Student: Let's start from the sequences. The target is a UspA domain-containing protein from Acidobacteriota: MISRVIVGVDFSDASRAALSRASAWAHRLGVPLVVVHVLQPPAPMLPEAQIALPDPAWLQSMEAHAREHLLQWLEPFGEAAVEVKWGSPAEELVGMADKDALLVVAQVGHSRIERLLFGSTAARVVKHAPCDVLVVREGAAS
Student: The starting binder is a 74-residue minibinder: MSEKEKARELLEKRIKKIKNSYLRYALRFLTKIDFKSADDYLSLLKIVEEADEDDPEAVLEKARKKVKEIKAAA

Predicted starting complex, target first:
């Protein structure tokens, strides 16, 4: 039995459709909605000898900013738990799920690659998720 | 595989087990730095193994301080 709905968002139109569909399913099932954004900022382009650990203040600022943006973005959809994670979107989403979750992802993400039928996040989530996955096509929730 | 490369790999594997994604992400940079010896990586591995994930900023600052000490001694 599905006990919660988890949706990954990257602030694209496609992920807004995924969010809308996930919200509708959480409502219909009477279960919590968890909205997740995964931060993956590029590494600084530094010579190897100058690579250093990131400043905690910078990391905290990025996380706080992302959380604020996520709360604003989700405001029209009502109550949901928000989570900001760091790393690979697919890996973090899969790691949050158990067999009783419904994972919701957009078919394509922020970065669209013409030769692929699915974005890399969706493909990897479908392959590795411990639970059912709902892949939302762009425009499906209009 | 050299002793340095084995130590780097151990550190990398242990970092991947960190549940806190903020800390896991930040500490991943340790494996991208080319330290001079296996002991450098092993001293960082000890910090990661002893980490209190409930205080990730403290862990990150301890690791940052250790990196500075290693680089200063080199």
Student: How does it sit on the target?

Tutor: Two binder helices do the work. On helix 2, S21 and Y22 meet the target's W86, R24 forms a salt bridge with the target's E92, Y25 lies against the target's P41, L59 and W86, and A26, F29 and L30 face its L53-P54 loop. K32 and I33 reach the target's I51. On helix 4, E57 hydrogen-bonds to the target's Q60, L60, E61 and R64 cover its P56, and K71 hydrogen-bonds to the backbone of its I51. All of this, poses and verdicts alike, comes from structure prediction; none of it has been measured, and whether any design really binds is unknown.

Student: First round: R24Q with K32M, both on helix 2. Is this a worse binder than the incumbent?

Tutor: Yes, it is predicted to bind far worse, so the incumbent stays. R24 had the salt bridge to the target's E92 and K32 touched its I51; the model no longer places either new side chain reliably. Glutamine is uncharged and can't replace that salt bridge, which may be part of the problem, but the two mutations aren't separated.

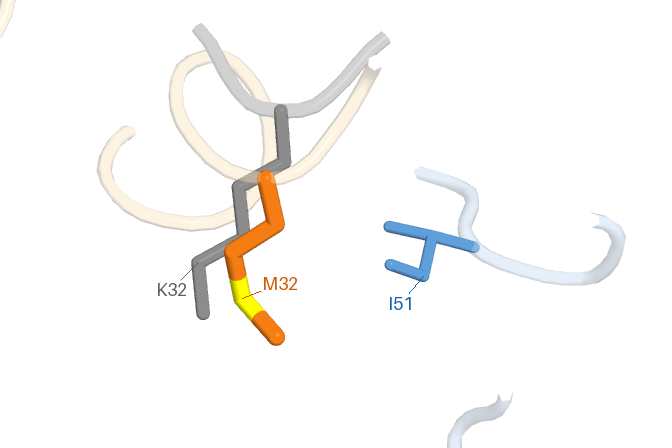
Close-up of K32M beside the target's I51, with the old side chain gray, the new one orange and the target blue. In every panel, a dashed line is a polar contact in that particular model; some don't hold up in repeat predictions, and the text doesn't count them.

Student: Next, Y22F, R24E and V67A. Does this trio strengthen binding to the target?

Tutor: No, predicted binding gets much weaker, and the incumbent stays. Y22 had touched the target's L59 and W86, R24 had paired with its E92, and V67 on helix 4 only grazed its L53. None of the replacements gets a dependable placement. R24E puts an acid where a base faced the target's acidic E92, so repulsion is a plausible contributor, though not a proven one.

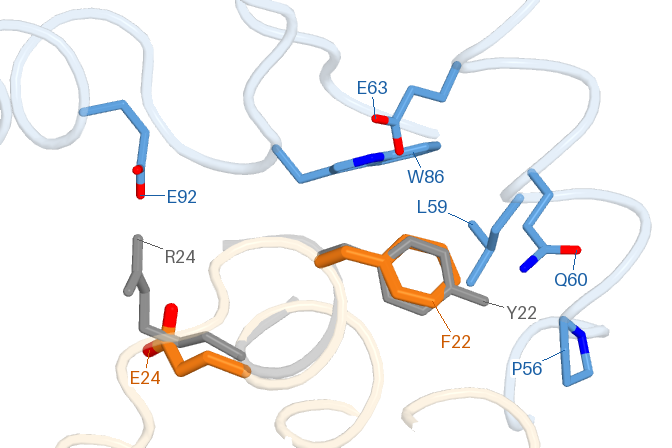
Close-up of Y22F and R24E near the target's L59, E63, W86 and E92.

Student: Now I33K, in the loop after helix 2, with K71A near the end of helix 4. How does predicted affinity change?

Tutor: Predicted affinity falls, and the incumbent is unchanged. K33 still touches the target's I51, as I33 did. A71 makes no lasting contact, whereas K71 had hydrogen-bonded to the backbone of I51. Alanine's side chain can't form that bond, which may explain some of the loss; the pair can't tell us how much.

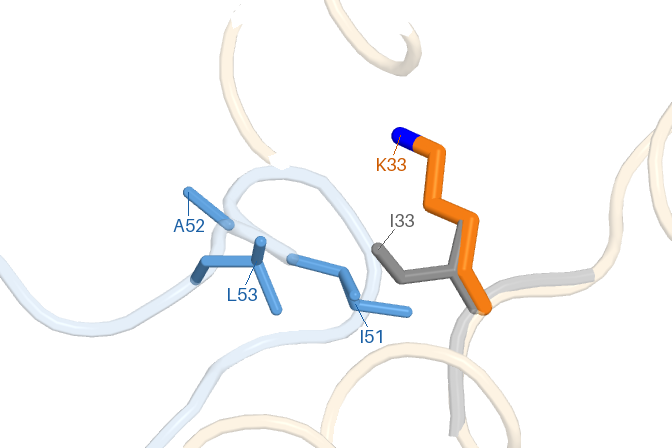
Close-up of I33K with the target's I51, A52 and L53.

Student: What about Y22I on helix 2 plus E61G on helix 4? Can I order that without worrying about losing binding?

Tutor: No, binding likely drops, and by a lot in the predictions; the incumbent stays. Y22's contacts with the target's L59 and W86 and E61's contact with its P56 both give way to uncertain placements. Isoleucine loses both the aromatic ring and the hydroxyl, and glycine has no side chain to offer, so either change could hurt.

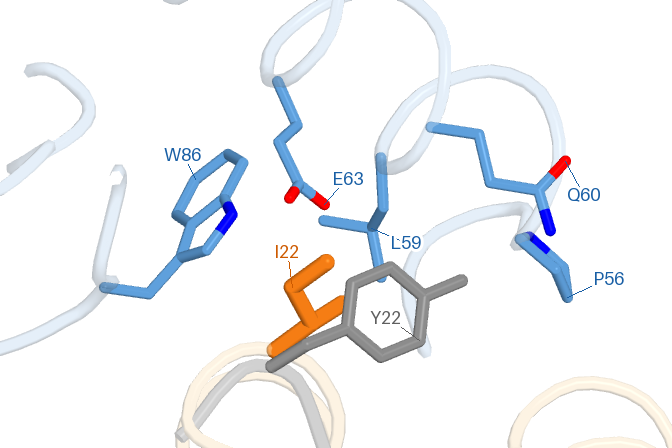
Close-up of Y22I near the target's L59, E63 and W86.

Student: If we swap in Y25F, E57L and E61N, does the binder hold onto the target any differently?

Tutor: Yes, it is predicted to lose hold, so the incumbent stays. F25 keeps Y25's contacts with the target's P41, L59 and W86. On helix 4, L57 touches the target's P56 but gives up E57's hydrogen bond to Q60, and N61 has only a marginal contact with P56. K71's bond to the I51 backbone goes too. Leucine's side chain can't hydrogen-bond, a likely cost here, but three mutations share the result.

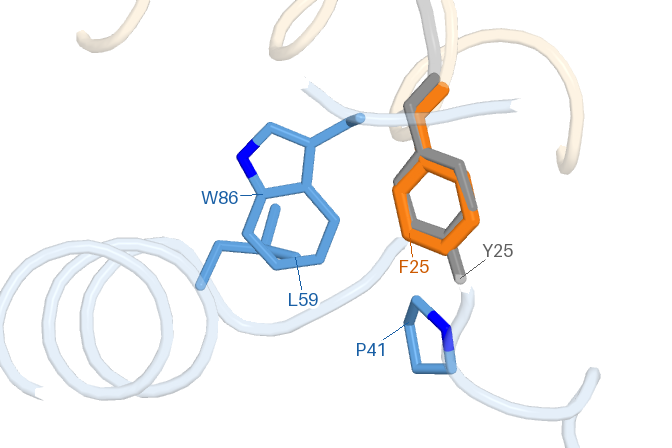
Close-up of Y25F with the target's P41, L59 and W86.

Student: Then F29L, L30F and D34S, around the end of helix 2. Does this compromise recognition of the target?

Tutor: Yes, predicted recognition is badly compromised, and the incumbent stays. F29 had covered the target's P44, L53 and P54, L30 its L53, and D34 had sat near its E48 despite their like charges. The model is unsure where all three replacements go. Swapping the large and small hydrophobic residues may spoil the fit to the loop, but the contacts don't single out a culprit.

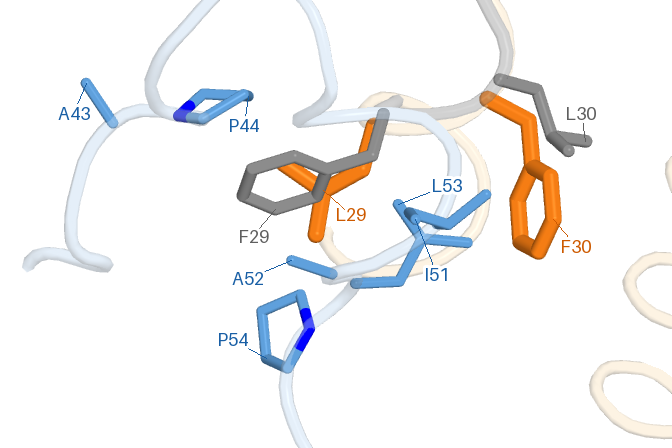
Close-up of F29L and L30F facing the target's P44, L53 and P54.

Student: F29R by itself: is that a worse binder than the incumbent?

Tutor: Yes, it is predicted to bind worse; F29 stays. R29 hydrogen-bonds to the backbone of the target's A52 and still touches P54, but F29's contacts with P44 and L53 disappear. Here the new polar bond probably doesn't repay the lost hydrophobic contact.

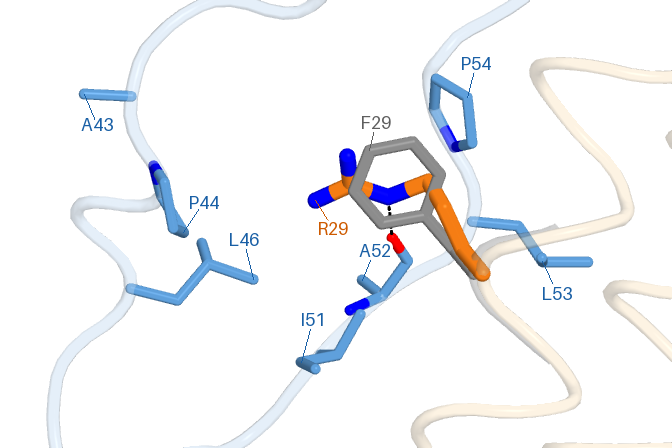
Close-up of F29R with the target's P44, A52, L53 and P54.

Student: Y22E, F29Y and R64A together. Does that strengthen binding?

Tutor: No, binding gets much weaker in the predictions, and the incumbent stays. Y22 had touched the target's L59 and W86, F29 its P44, L53 and P54, and R64 had hydrogen-bonded to the backbone of L53 and P54. No replacement is placed with confidence. Alanine can't make R64's side-chain bonds, and E22 would bring a negative charge near the target's E63; either could matter.

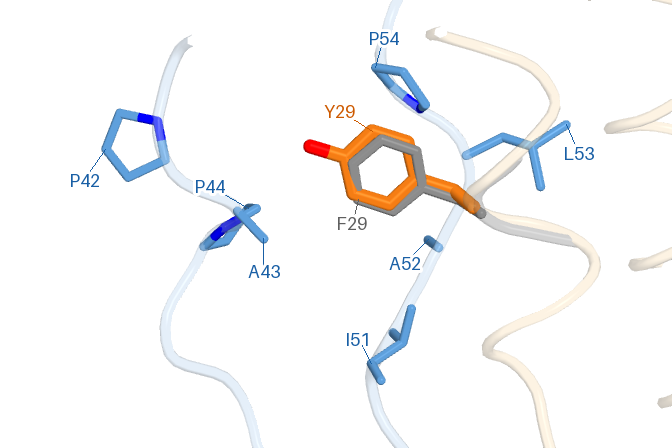
F29Y laid onto the earlier design's pose, near the target's P44, L53 and P54.

Student: A gentler one: I33V. How does predicted affinity change?

Tutor: It falls, and I33 stays. V33 touches the target's A52 rather than I51. L30 and V67 also pick up A52, but L60 loses both L53 and P56. Valine is one carbon shorter, which may be enough to shift how this end sits.

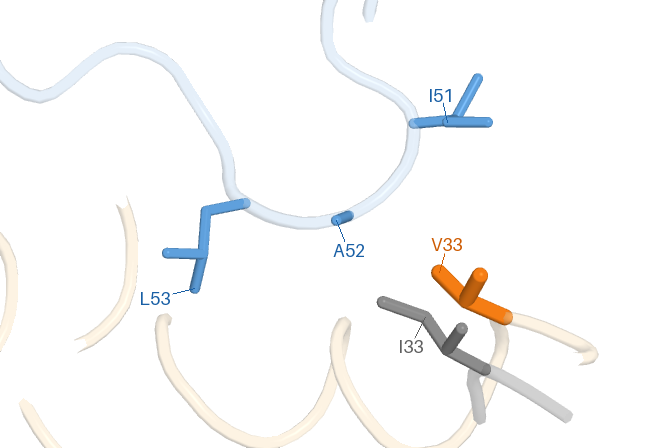
Close-up of I33V with the target's I51, A52 and L53.

Student: Can I order Y22V with Y25A without worrying about losing binding?

Tutor: No, binding likely drops sharply, so both tyrosines stay. They had shared the target's L59 and W86, with Y25 also on P41, and neither small replacement has a trustworthy position. Losing two aromatic rings at once plausibly leaves this patch underfilled.

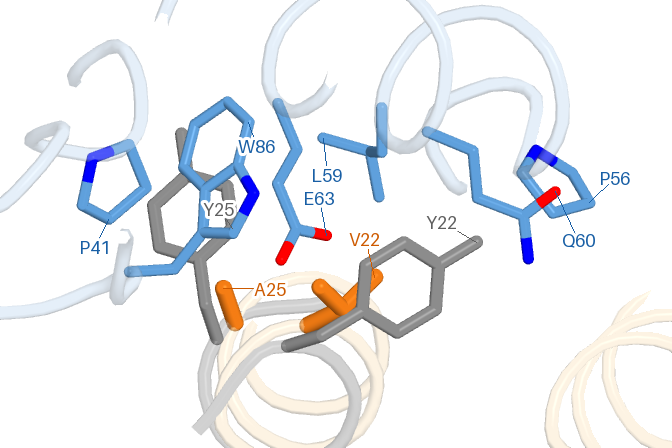
Close-up of Y22V and Y25A near the target's P41, L59, E63 and W86.

Student: If A26L goes in, does the binder hold on any differently?

Tutor: Yes, it is predicted to lose hold badly; A26 stays. Alanine had rested on the target's P54, and the model can't settle where leucine goes. With only one mutation, the result belongs to this site: the extra bulk probably doesn't fit.

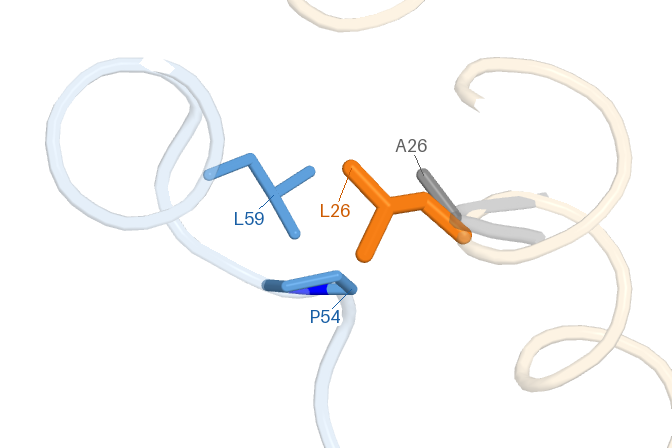
A26L laid onto the earlier design's pose, beside the target's P54 and L59.

Student: Y22R, E61Q and K71L. Does this set compromise recognition?

Tutor: No, predicted recognition improves, and all three are carried forward. R22 keeps the target's L59 and W86 and adds a salt bridge to its E63. Q61 still touches P56, while L71 loses K71's bond to the I51 backbone and finds no lasting contact. I33 and L60 lose contacts too. Opposite charges at R22 and E63 are a reasonable explanation, but the gain belongs to the set.

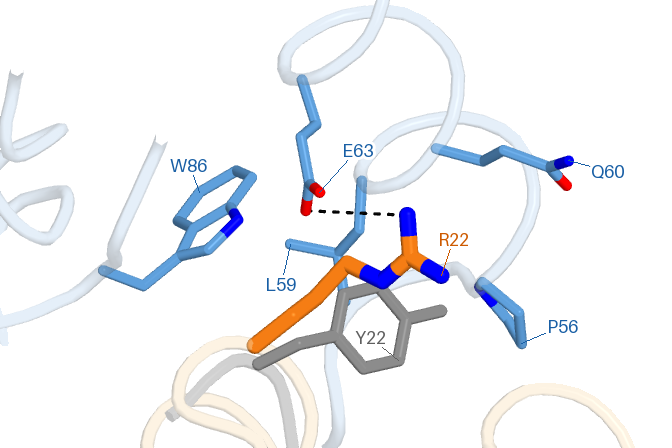
Close-up of Y22R with the target's L59, E63 and W86.

Student: From that new incumbent, R22Q with L30A. Is it a worse binder?

Tutor: No, it is predicted to bind better, and both mutations are kept. Q22 hydrogen-bonds to the target's E63 in place of the salt bridge and still touches L59 and W86. A30 has little left of L30's contact with L53, yet R64 gains P54 and V67 gains L53. Perhaps the smaller A30 lets helix 4 sit closer, though the pair doesn't prove it.

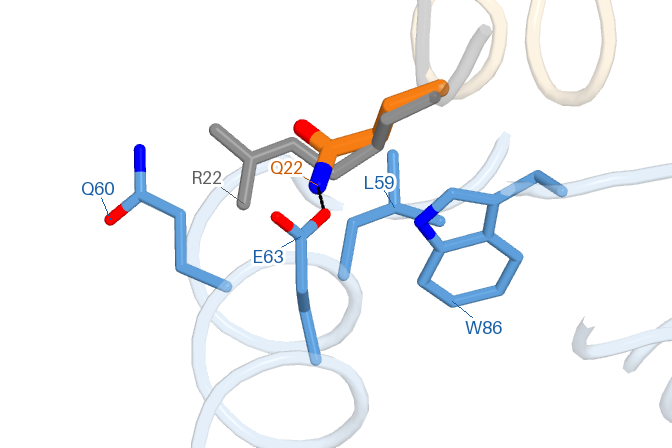
Close-up of R22Q with the target's L59, E63 and W86.

Student: L60E, on helix 4. Does it strengthen binding?

Tutor: No, predicted binding gets weaker, and L60 stays. E60 still touches the target's P56, but E57 and Q61 lose P56 and R64 loses P54. A charged side chain probably suits this hydrophobic contact poorly.

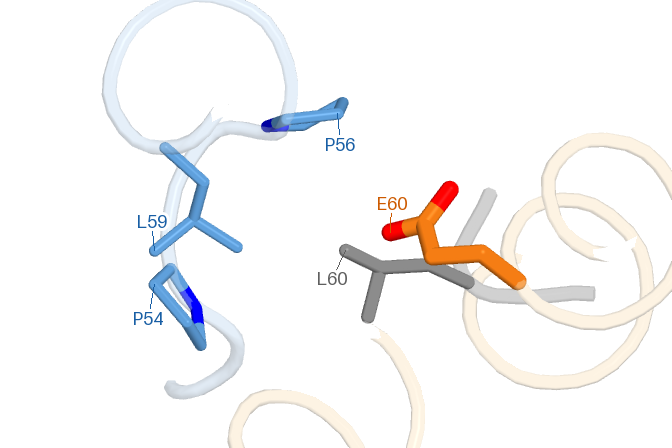
Close-up of L60E near the target's P54, P56 and L59.

Student: And Y25L? What happens to predicted affinity?

Tutor: It falls a long way, so Y25 stays. In this incumbent Y25 also hydrogen-bonds to the backbone of the target's P41. L25 keeps P41 and W86 but loses that bond and L59. Leucine has neither the hydroxyl nor the ring, a likely reason for the drop.

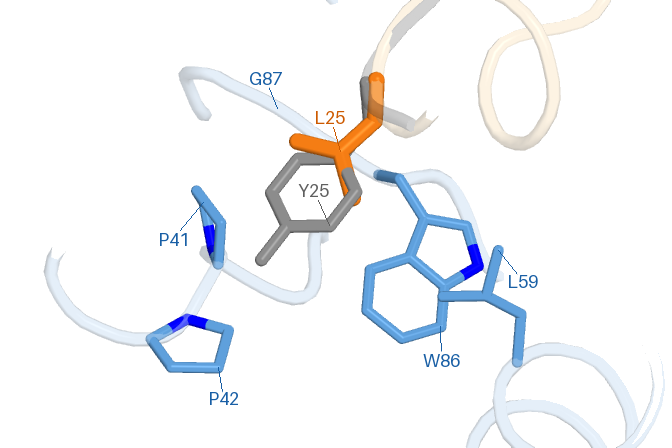
Close-up of Y25L with the target's P41, L59 and W86.

Student: Can I order E57D without worrying about losing binding?

Tutor: Yes, binding should hold steady according to the predictions. With no gain, E57 remains in the incumbent. D57 keeps both the contact with the target's P56 and the hydrogen bond to Q60; the shorter acid apparently still reaches.

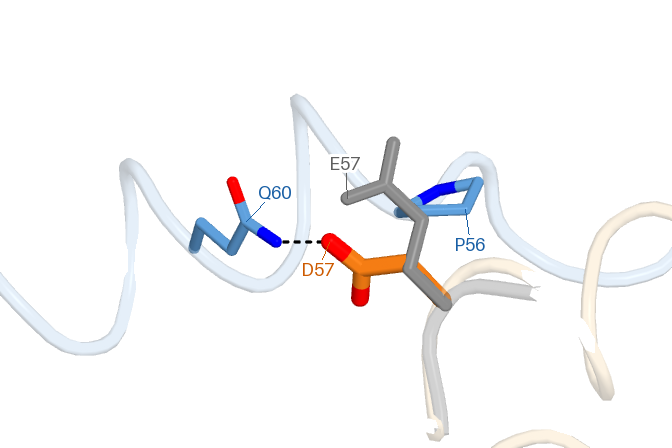
Close-up of E57D with the target's P56 and Q60.

Student: A26V and V67M: does the binder hold on any differently?

Tutor: Yes, it is predicted to lose hold badly, and the incumbent stays. V26 touches the target's L53, P54 and L59, more than A26 did, and M67 keeps L53. But Y25 loses L59 and F29 loses P54. Added bulk may be pushing neighbors aside, though the two mutations aren't separated.

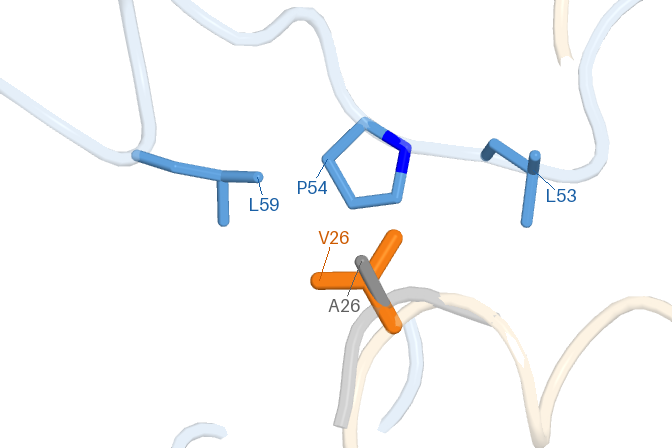
Close-up of A26V with the target's L53, P54 and L59.

Student: S21Y, near the start of helix 2. Does it compromise recognition?

Tutor: Yes, severely, in the predictions; S21 stays. Serine had touched the target's K85 and W86 and hydrogen-bonded to the W86 backbone. Tyrosine gets no reliable placement, probably because it is too large for a spot that suits serine.

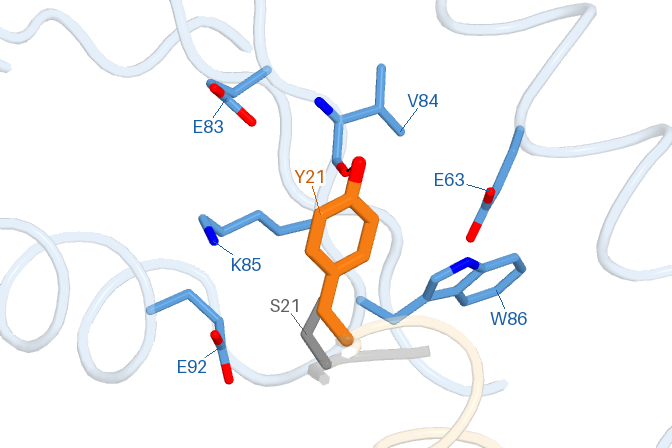
Close-up of S21Y near the target's K85, W86 and E92.

Student: F29R again, now on the current incumbent. Is it a worse binder?

Tutor: No, this time it is predicted to bind better, and R29 is carried forward. It keeps F29's contacts with the target's P44 and P54 and adds a hydrogen bond to the backbone of A49. In the original background, arginine lost P44. The changed surroundings, including the smaller A30, may explain the difference, but no round tests that.

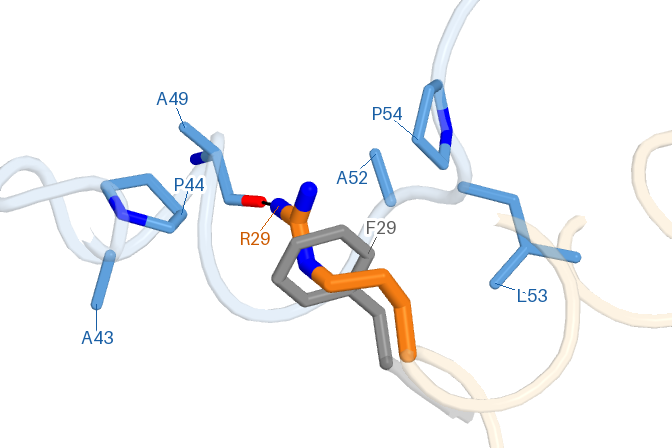
Close-up of F29R with the target's P44, A49 and P54.

Student: So where does that leave us?

Tutor: This is the overall best, predicted to be far better than the start, with Y22Q, F29R, L30A, E61Q and K71L: MSEKEKARELLEKRIKKIKNSQLRYALRRATKIDFKSADDYLSLLKIVEEADEDDPEAVLQKARKKVKEILAAA

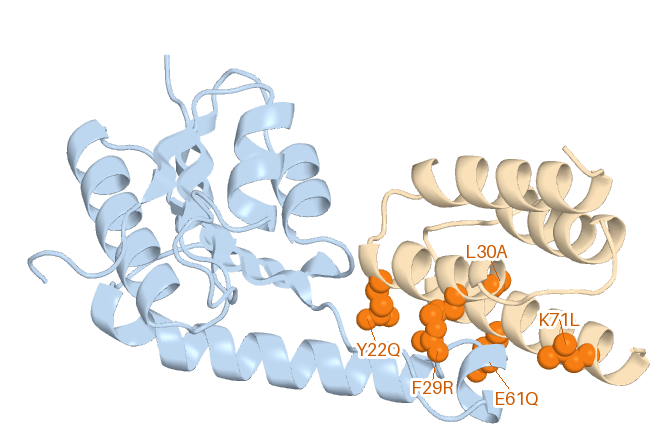
The whole final complex, target pale blue and binder pale orange, with the side chains that differ from the start as orange spheres.

Student: What does this target want from a binder?

Tutor: The predictions favor a small serine at 21, bonded to the W86 backbone, and a small alanine at 26 against P54; larger residues there do badly. At 22, beside the target's E63, they favor a polar side chain that isn't acidic: Q and R appear in improved designs, while F, I, V and E appear only in poor ones, always with other mutations. At 25 they favor tyrosine, for its ring and hydroxyl.

Keeping R24 opposite the target's acidic E92 looks wise, though its replacements were never tested alone. Position 29 depends on context: arginine pays only when it keeps P44 and P54. On helix 4, the predictions favor an acid at 57 for Q60, a hydrophobic residue at 60, and R64 for the L53-P54 backbone, the last judged only from a mixed round. I33 is better left alone, since even valine costs predicted binding. Above all, avoid bulk where the helix sits close, and avoid acids facing E63 or E92.